A valine on a strand of this target, an ACT domain-containing protein from Pseudonocardia, ends a run of five hydrophobic residues with an arginine on either side. The binder facing it is a nanobody. Every structure and binding outcome described here comes from prediction, and none has been measured.

The target sequence is: MSAMSTPSSVDAPADSAVDSAVEGAPSPAACDAHPFSLLVADGGDGLAKVLVTLRSRRYQLRELRADLSGDIGRVEGSVEPDGRDPELLLEQLRRVVAVVRAEHG

The starting nanobody is: EVQLVESGGGLVQPGGSLTLSCAASGFTSSIMLTAWYRQAPGKKRELVAGIPDDGRTHYMDSVKGRFTISRDNAKNSVYLQMNSLRAEDTAVYYCATYLSYGHDFEKVWGQGTLVTVSS

The predicted pose of the binder on its target:
């Protein structure tokens, strides 16, 4: 009596759904992050003023890269979206005395 | 090249006023920011005020409301109006410009002008 053995439900098909390519893919927040690009005077002291401003205005920094090797530092970064206008971020950064330029990244 | 000459420093009583001047000469079209720094004896040089080429003015907290930076493009000059001066404002004040040459940047300093606030 060889029964038609249904292959029991093995866990193989579930792995495609758990492939979590969804979890490995950038979140929609990464596409919505508010990037900024700064020219910063005063080297590390200037960068420190930028970071103090971001913290005091309650931004959540996502990425930051800085090259301070020249007379003017180049700073690239992004903050998490939080419902505020992205232009407000740039205006607040432009008020930092060391910030020469601020643009969307 | 850009050359900077500061003037207007001197001795003033507390509560008094001074106007510092920074005159730029040479190839000035690449200036992105003109700033005033100050250095008191034994202290680190600190950025006091700046005026980028877009005209937005910026100040350190301790001078806000007392100092005003301005630009006169016809004279290639930047000024620092200092009111309500205090003893802690005593320092050598330096003008600095930040210049752009494509991907490169350059900073140029003046030689400084002494401000003494003393009774």
């Amino acid at each position: 009596m060889s029964a038609m053995s249904t292959p029991s439900s093995v866990d193989a098909p579930a792995d495609s759904a758990v492939d979590s390519a969804v979890e490995g893919a950038p979140s929609p927040a990464a596409c919505d992050a508010h990037p900024f690009s700064l020219l910063v005077a005063d080297g590390g002291d200037g960068l420190a003023k930028v970071l103090v401003t971001l913290r005091s205005r309650r931004y959540q920094l996502r990425e930051l890269r800085a090259d301070l090797s020249g007379d003017i530092g180049r700073v690239e970064g992004s903050v998490e979206p939080d419902g505020r206008d992205p232009e407000l971020l740039l205006e607040q950064l432009r008020r930092v005395v060391a910030v020469v330029r601020a643009e969307h990244g | 090249e850009v050359q900077l000459v500061e003037s207007g420093g001197g001795l003033v009583q507390p509560g008094g006023s001074l106007t510092l001047s920074c005159a730029a000469s040479g190839f000035t079209s690449s200036i992105m920011l003109t700033a005033w720094y100050r250095q008191a004896p034994g202290k680190k040089r600190e950025l006091v005020a700046g005026i980028p080429d877009d005209g937005r003015t910026h100040y350190m907290d301790s001078v806000k409301g007392r100092f005003t930076i301005s630009r006169d493009n016809a004279k290639n000059s930047v000024y620092l109006q200092m009111n309500s001066l205090r003893a802690e404002d005593t320092a050598v004040y330096y003008c600095a410009t930040y210049l752009s040459y494509g991907h490169d940047f350059e900073k140029v300093w003046g030689q400084g002008t002494l401000v003494t606030v003393s009774s």

Residues are numbered sequentially along each chain, not by an antibody scheme. The valine is target V100, and at the start it meets M32 and L33 of the binder's CDR1 loop. In CDR2, binder D53 pairs with target R101, while binder R56 and H58 lie by target R94, R95 and V97. CDR3 covers target L39, A41, D71, I72 and R74, and the framework reaches target D45, V97 and A98. Each design makes one change to the reference, meaning the best design so far.

What does L33F do in CDR1? It is predicted to strengthen binding greatly, and this design becomes the reference. Both leucine and phenylalanine rest against target V100, and binder M32 now also reaches target L39. The broad aromatic ring probably fills the space beside the valine more completely.

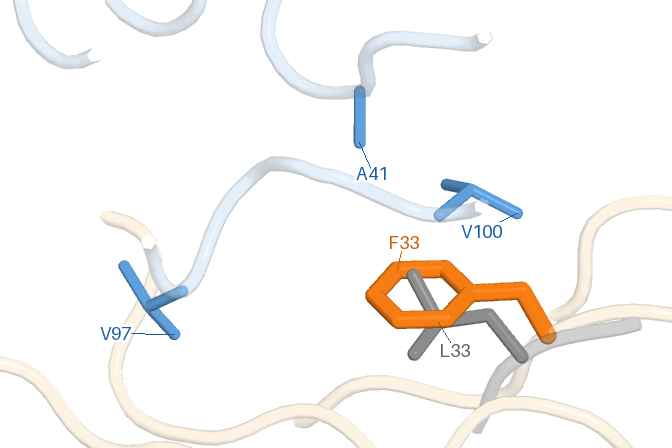
The L33F change, with the old side chain in gray, the new one in orange, and target A41, V97 and V100 in blue. Dashes in these pictures mark polar contacts in a single prediction; the text counts only contacts that most of the models share.

How does a charge reversal in CDR3, K107E, fare? The design ranks far lower, so lysine stays. Binder K107 lies against target D71 and makes a backbone hydrogen bond to it, whereas the glutamate version cannot be placed reliably on the target. Repulsion between neighboring carboxylates is a likely cause.

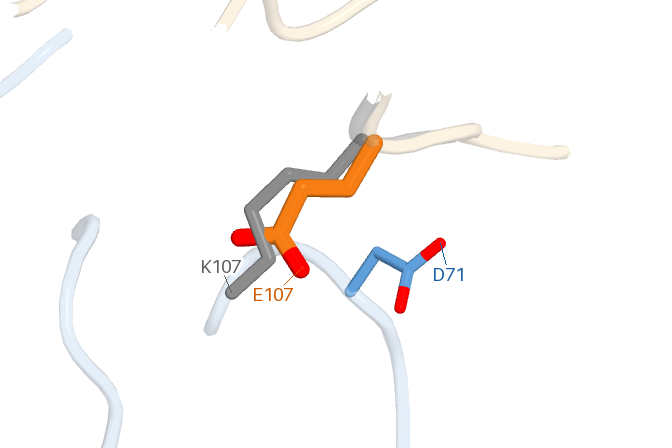
Binder change K107E beside target D71.

What about an acid elsewhere in CDR3, with S100D? This design ranks higher and is carried forward. The serine has no consistent partner, but the aspartate forms a salt bridge with target R101, which loses its bridge to binder D53. The exchange suggests that binder position 100 is the better place from which to meet this arginine.

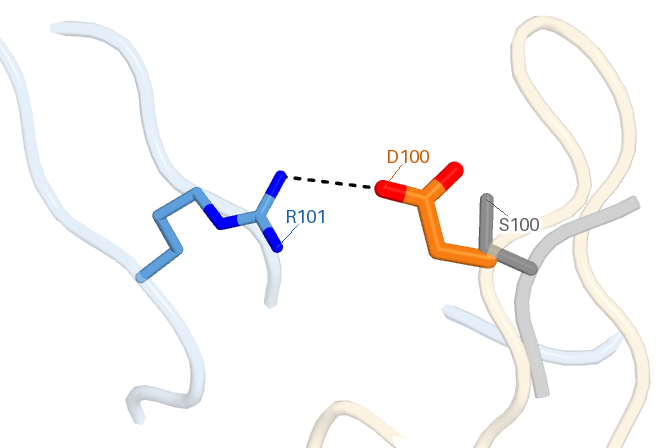
Binder change S100D with target R101.

What happens when F33V puts a small, branched side chain in CDR1? Predicted binding weakens sharply, and F33 is kept. The ring leans on target V100, but with valine no dependable arrangement of the complex emerges. Valine is also hydrophobic, so the shortfall is presumably one of reach and shape.

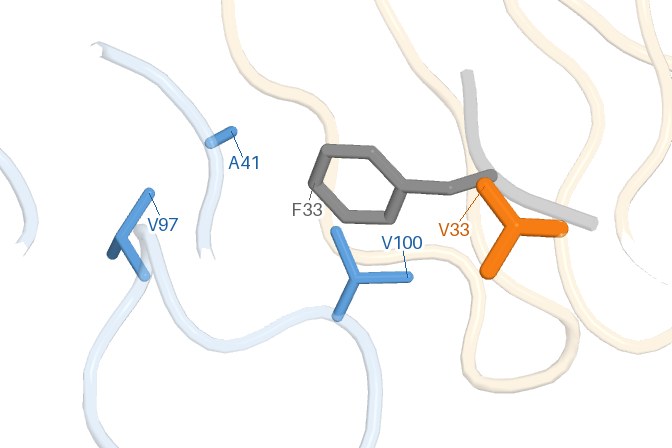
The F33V change among target A41, V97 and V100.

How does Y98L, an aliphatic side chain for an aromatic one in CDR3, compare? It ranks far below the reference. Binder Y98 sits against target A41 and I72. Leucine keeps I72 but trades A41 for target D71 and V100, while binder R56 gains contact with target R94 and binder Y37 loses target D42. The new contacts apparently cannot replace the fit of the ring.

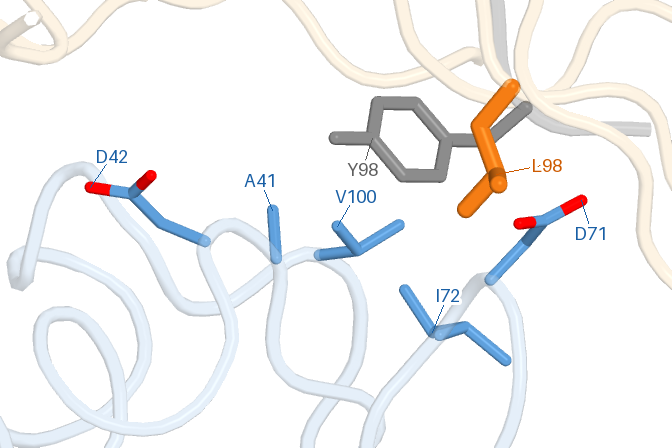
The Y98L change with target A41, D42, D71, I72 and V100.

And a small polar residue there, Y98N? This is predicted to weaken binding greatly, so tyrosine remains. Asparagine touches target I72 but not A41. Binder F33 picks up that alanine, and binder M32 parts from target L39. A short amide probably covers this nonpolar patch poorly.

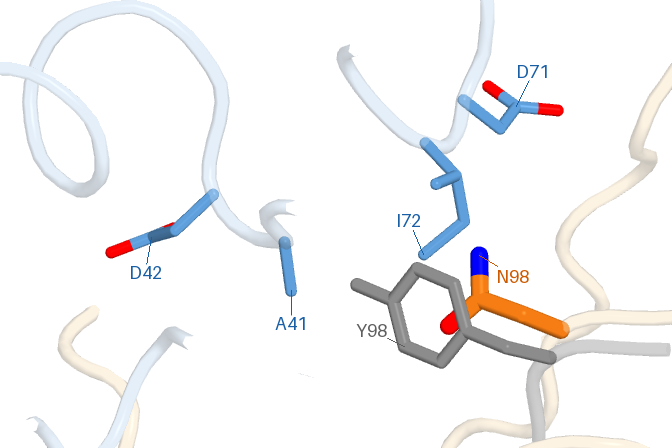
The Y98N change near target A41, D42, D71 and I72.

Back in CDR1, where does F33I rank? Far lower, and the reference stands. Phenylalanine's contact with target V100 gives way to a complex too uncertain to interpret. The starting leucine, an isomer of isoleucine, does have a defined contact there, so branching close to the backbone may be a handicap on top of losing the ring.

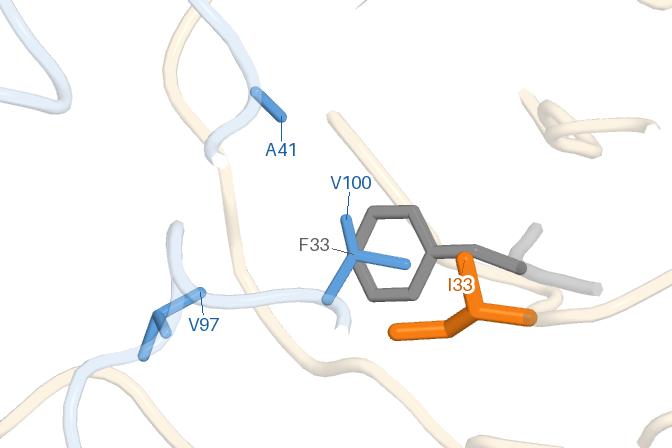
The F33I change alongside target A41, V97 and V100.

What if the same position carries a charge, as in F33K? Modelled binding becomes much weaker, and the change is dropped. Where F33 covers target V100, lysine leaves the binder without a trustworthy placement. Its chain is long, but burying a charged tip among hydrophobic residues is likely to be costly.

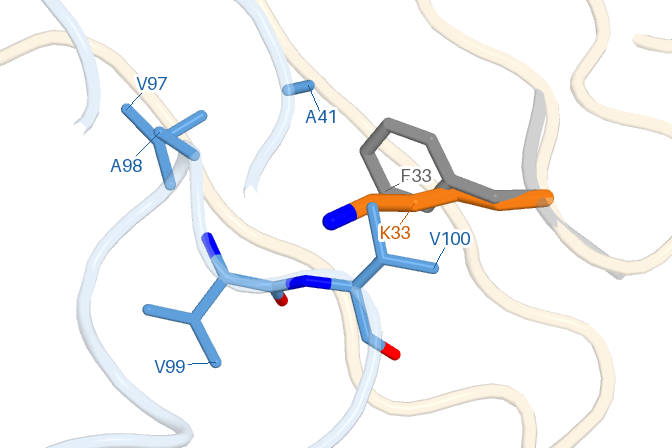
The F33K change with target A41, V97, A98, V99 and V100.

What comes of enlarging a CDR2 ring with Y59W? The ranking is essentially unchanged, and the reference keeps tyrosine. Either ring only grazes target V97, which may be why the extra bulk matters so little. Binder H58 loses a hydrogen bond to the backbone of target R95, at no evident cost.

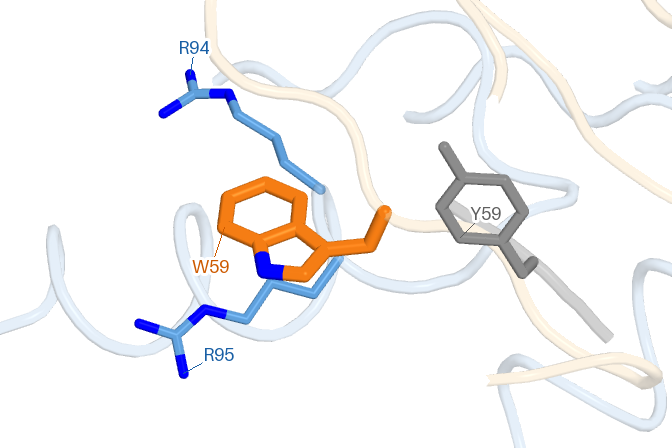
Binder change Y59W near target R94 and R95.

Next door, what is the effect of H58L? It is predicted to strengthen binding, and the design becomes the new reference. Histidine hydrogen-bonds to the backbone of target R94 and R95 and touches both, along with V97. Leucine gives up those bonds but stays against R95 and V97, while binder R56 gains contact with R94. A nonpolar side chain may better suit the valine and the hydrocarbon stem of R95, since interface hydrogen bonds often do little more than replace bonds to water.

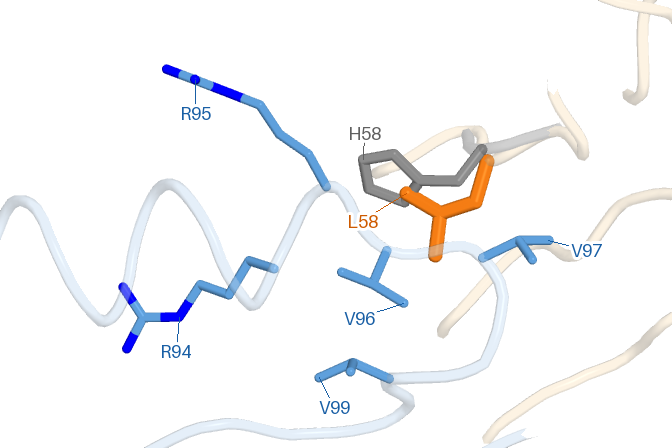
The H58L change with target R94, R95, V96, V97 and V99.

What follows when Y98F removes just a hydroxyl group? The design ranks lower and is set aside. Phenylalanine meets target A41 and I72 as tyrosine does, but binder Y37 loses its contact with target D42. The ring seems to provide much of what this position needs. The hydroxyl may help organize its surroundings, though no hydrogen bond to the target accounts for its value.

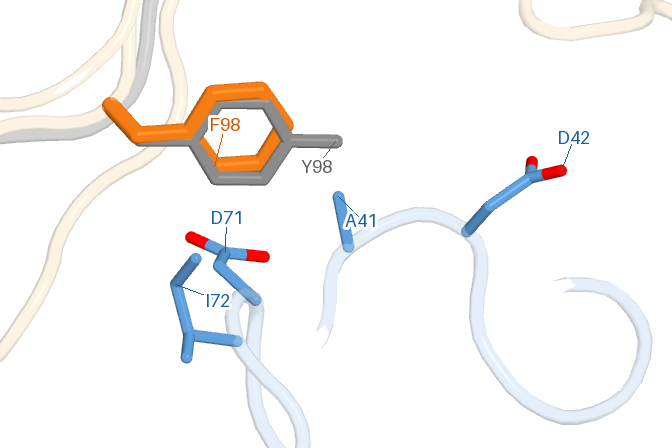
The Y98F change beside target A41, D42, D71 and I72.

How does CDR2 respond to R56N? Predicted binding falls steeply, so arginine is retained. In the reference, binder R56 lies along target R94 and hydrogen-bonds to the backbone of target R94, V99 and V100. With asparagine, the prediction settles on no clear binding position. The short amide probably cannot span those backbone groups.

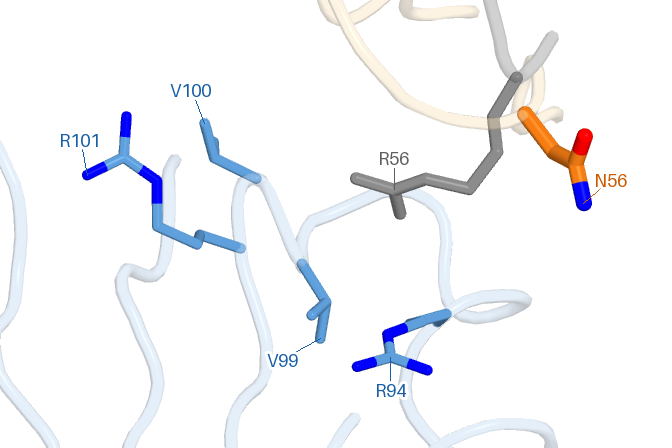
The R56N change with target R94, V99, V100 and R101.

What does swapping an acid for an aromatic residue, E106Y, do in CDR3? The design ranks about level with the reference, which stays as it is. Glutamate and tyrosine both merely brush target D71. Unlike binder K107 beside it, this side chain seems too peripheral for its charge to count for much.

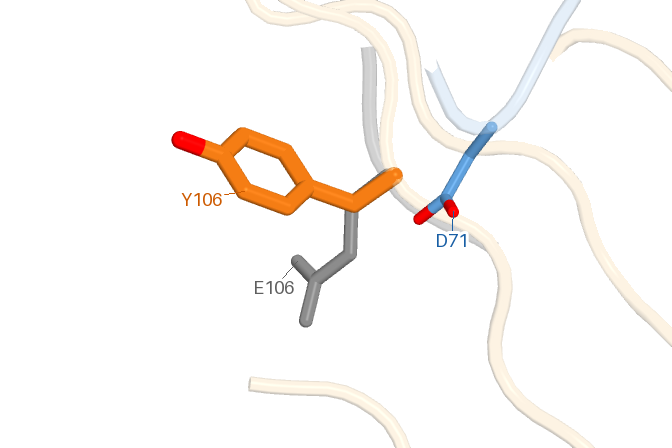
Binder change E106Y near target D71.

How does a long, basic side chain fare with Y98R? It ranks far lower, and Y98 stays. Tyrosine lies over target A41 and I72, whereas arginine yields no convincing model of the complex. Despite the target acids nearby, a flexible, charged group is probably a poor match for those nonpolar residues.

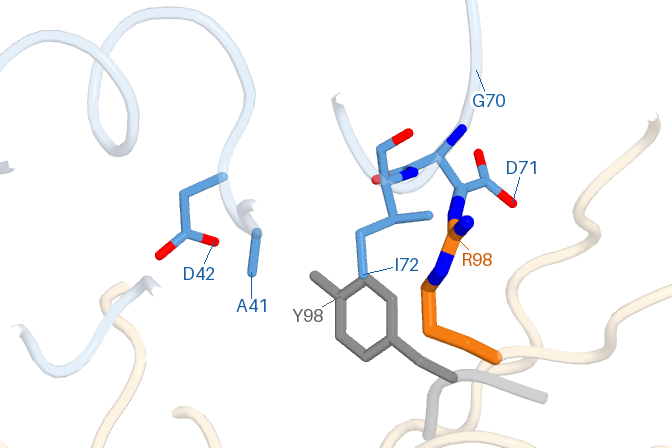
The Y98R change among target A41, D42, G70, D71 and I72.

What about an imidazole ring in CDR2, through R56H? The change is predicted to weaken binding and is not kept. Histidine preserves the hydrogen bond to the backbone of target R94, but loses arginine's bonds to target V99 and V100 and its close fit along R94. Keeping part of the network may explain why it costs less than asparagine.

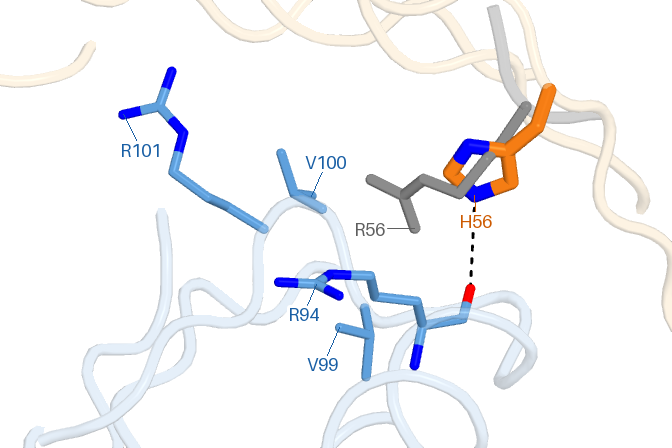
The R56H change beside target R94, V99, V100 and R101.

With D100 and L58 now in the binder, what does K107E do? Once more it ranks far lower and is discarded. Lysine still touches target D71 and makes its backbone hydrogen bond, and glutamate again leaves the binder's placement uncertain. A backbone bond does not itself require lysine, which points to the side chain, most plausibly its charge.

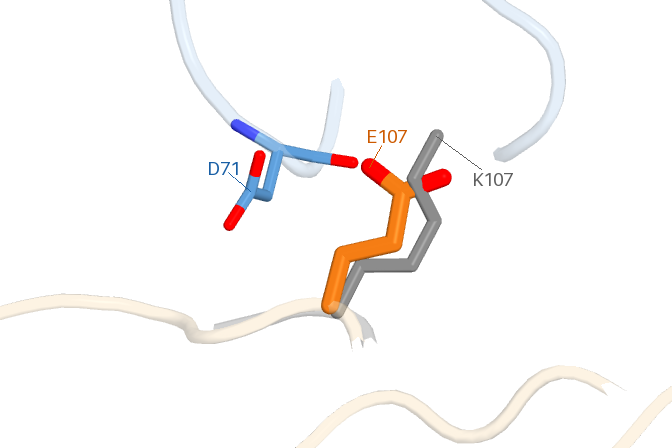
The K107E change in the binder, shown with target D71.

What happens when F105Y adds a hydroxyl in CDR3? Predicted binding holds about steady, and the reference keeps phenylalanine. Both rings nestle against target L39, I72 and R74. The shared ring presumably does the work, with room for a hydroxyl but no benefit from it.

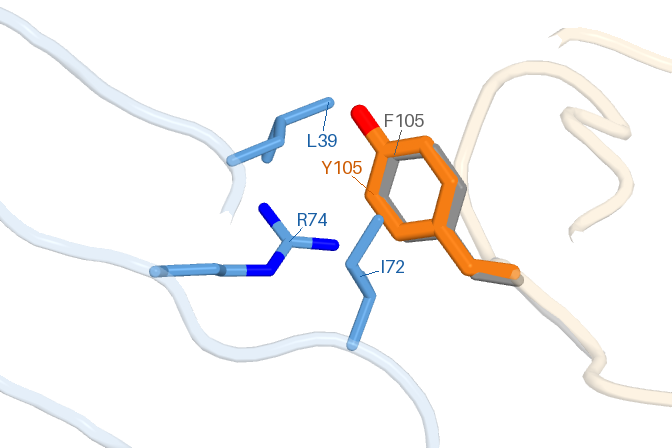
The F105Y change with target L39, I72 and R74.

How does R56Q, with an amide longer than asparagine's, compare? It is predicted to weaken binding greatly, leaving the reference unchanged. Arginine links the backbone of target R94, V99 and V100, while glutamine gives no reliable bound structure. Length alone does not order these variants, since histidine does better than either amide. Arginine's combination of reach, charge and a flat group of hydrogen-bond donors is probably what fits.

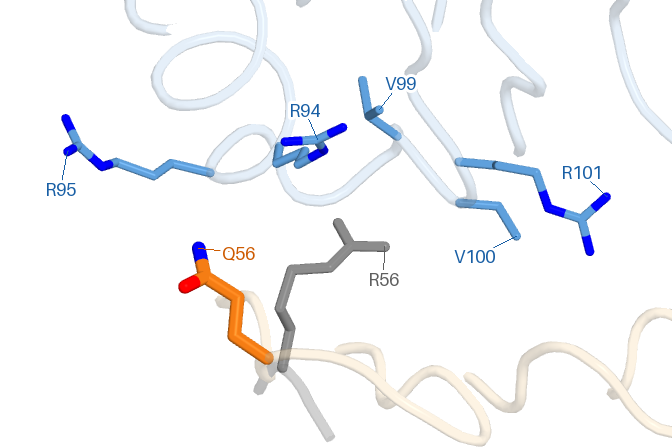
The R56Q change near target R94, R95, V99, V100 and R101.

The best design overall carries L33F, H58L and S100D. It ranks far higher than the start, and its interface is predicted with confidence.

Its sequence is: EVQLVESGGGLVQPGGSLTLSCAASGFTSSIMFTAWYRQAPGKKRELVAGIPDDGRTLYMDSVKGRFTISRDNAKNSVYLQMNSLRAEDTAVYYCATYLDYGHDFEKVWGQGTLVTVSS

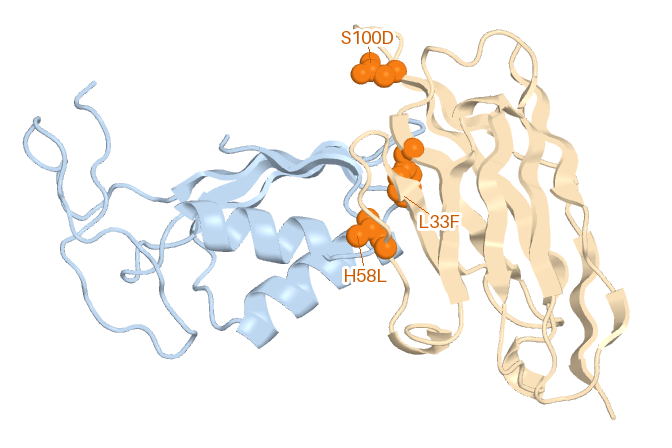
The whole final complex, with the target in pale blue, the binder in pale orange, and the side chains that differ from the start as orange spheres.

What, then, does this target want from a binder? The predictions favor well-fitted nonpolar side chains over its hydrophobic surface. That means phenylalanine at binder position 33 against target V100, tyrosine at 98 against target A41 and I72, and leucine at 58 against target R95 and V97. At binder position 105, either phenylalanine or tyrosine serves to cover target L39, I72 and R74.

Around these, the predictions favor charges in particular places: arginine at binder position 56 to bond with the target backbone, aspartate at 100 to pair with target R101, and lysine at 107 beside target D71. Binder M32, Y37 and L47 add further contact and K44 forms a salt bridge with target D45, although no design tests substitutes for them. Binder positions 59 and 106 sit at the margin and are indifferent to the changes tried.

The predictions disfavor valine, isoleucine or lysine at binder position 33, shorter polar residues at 56, and an acid at 107. They also disfavor every replacement tried for binder Y98, especially those that give up the aromatic ring.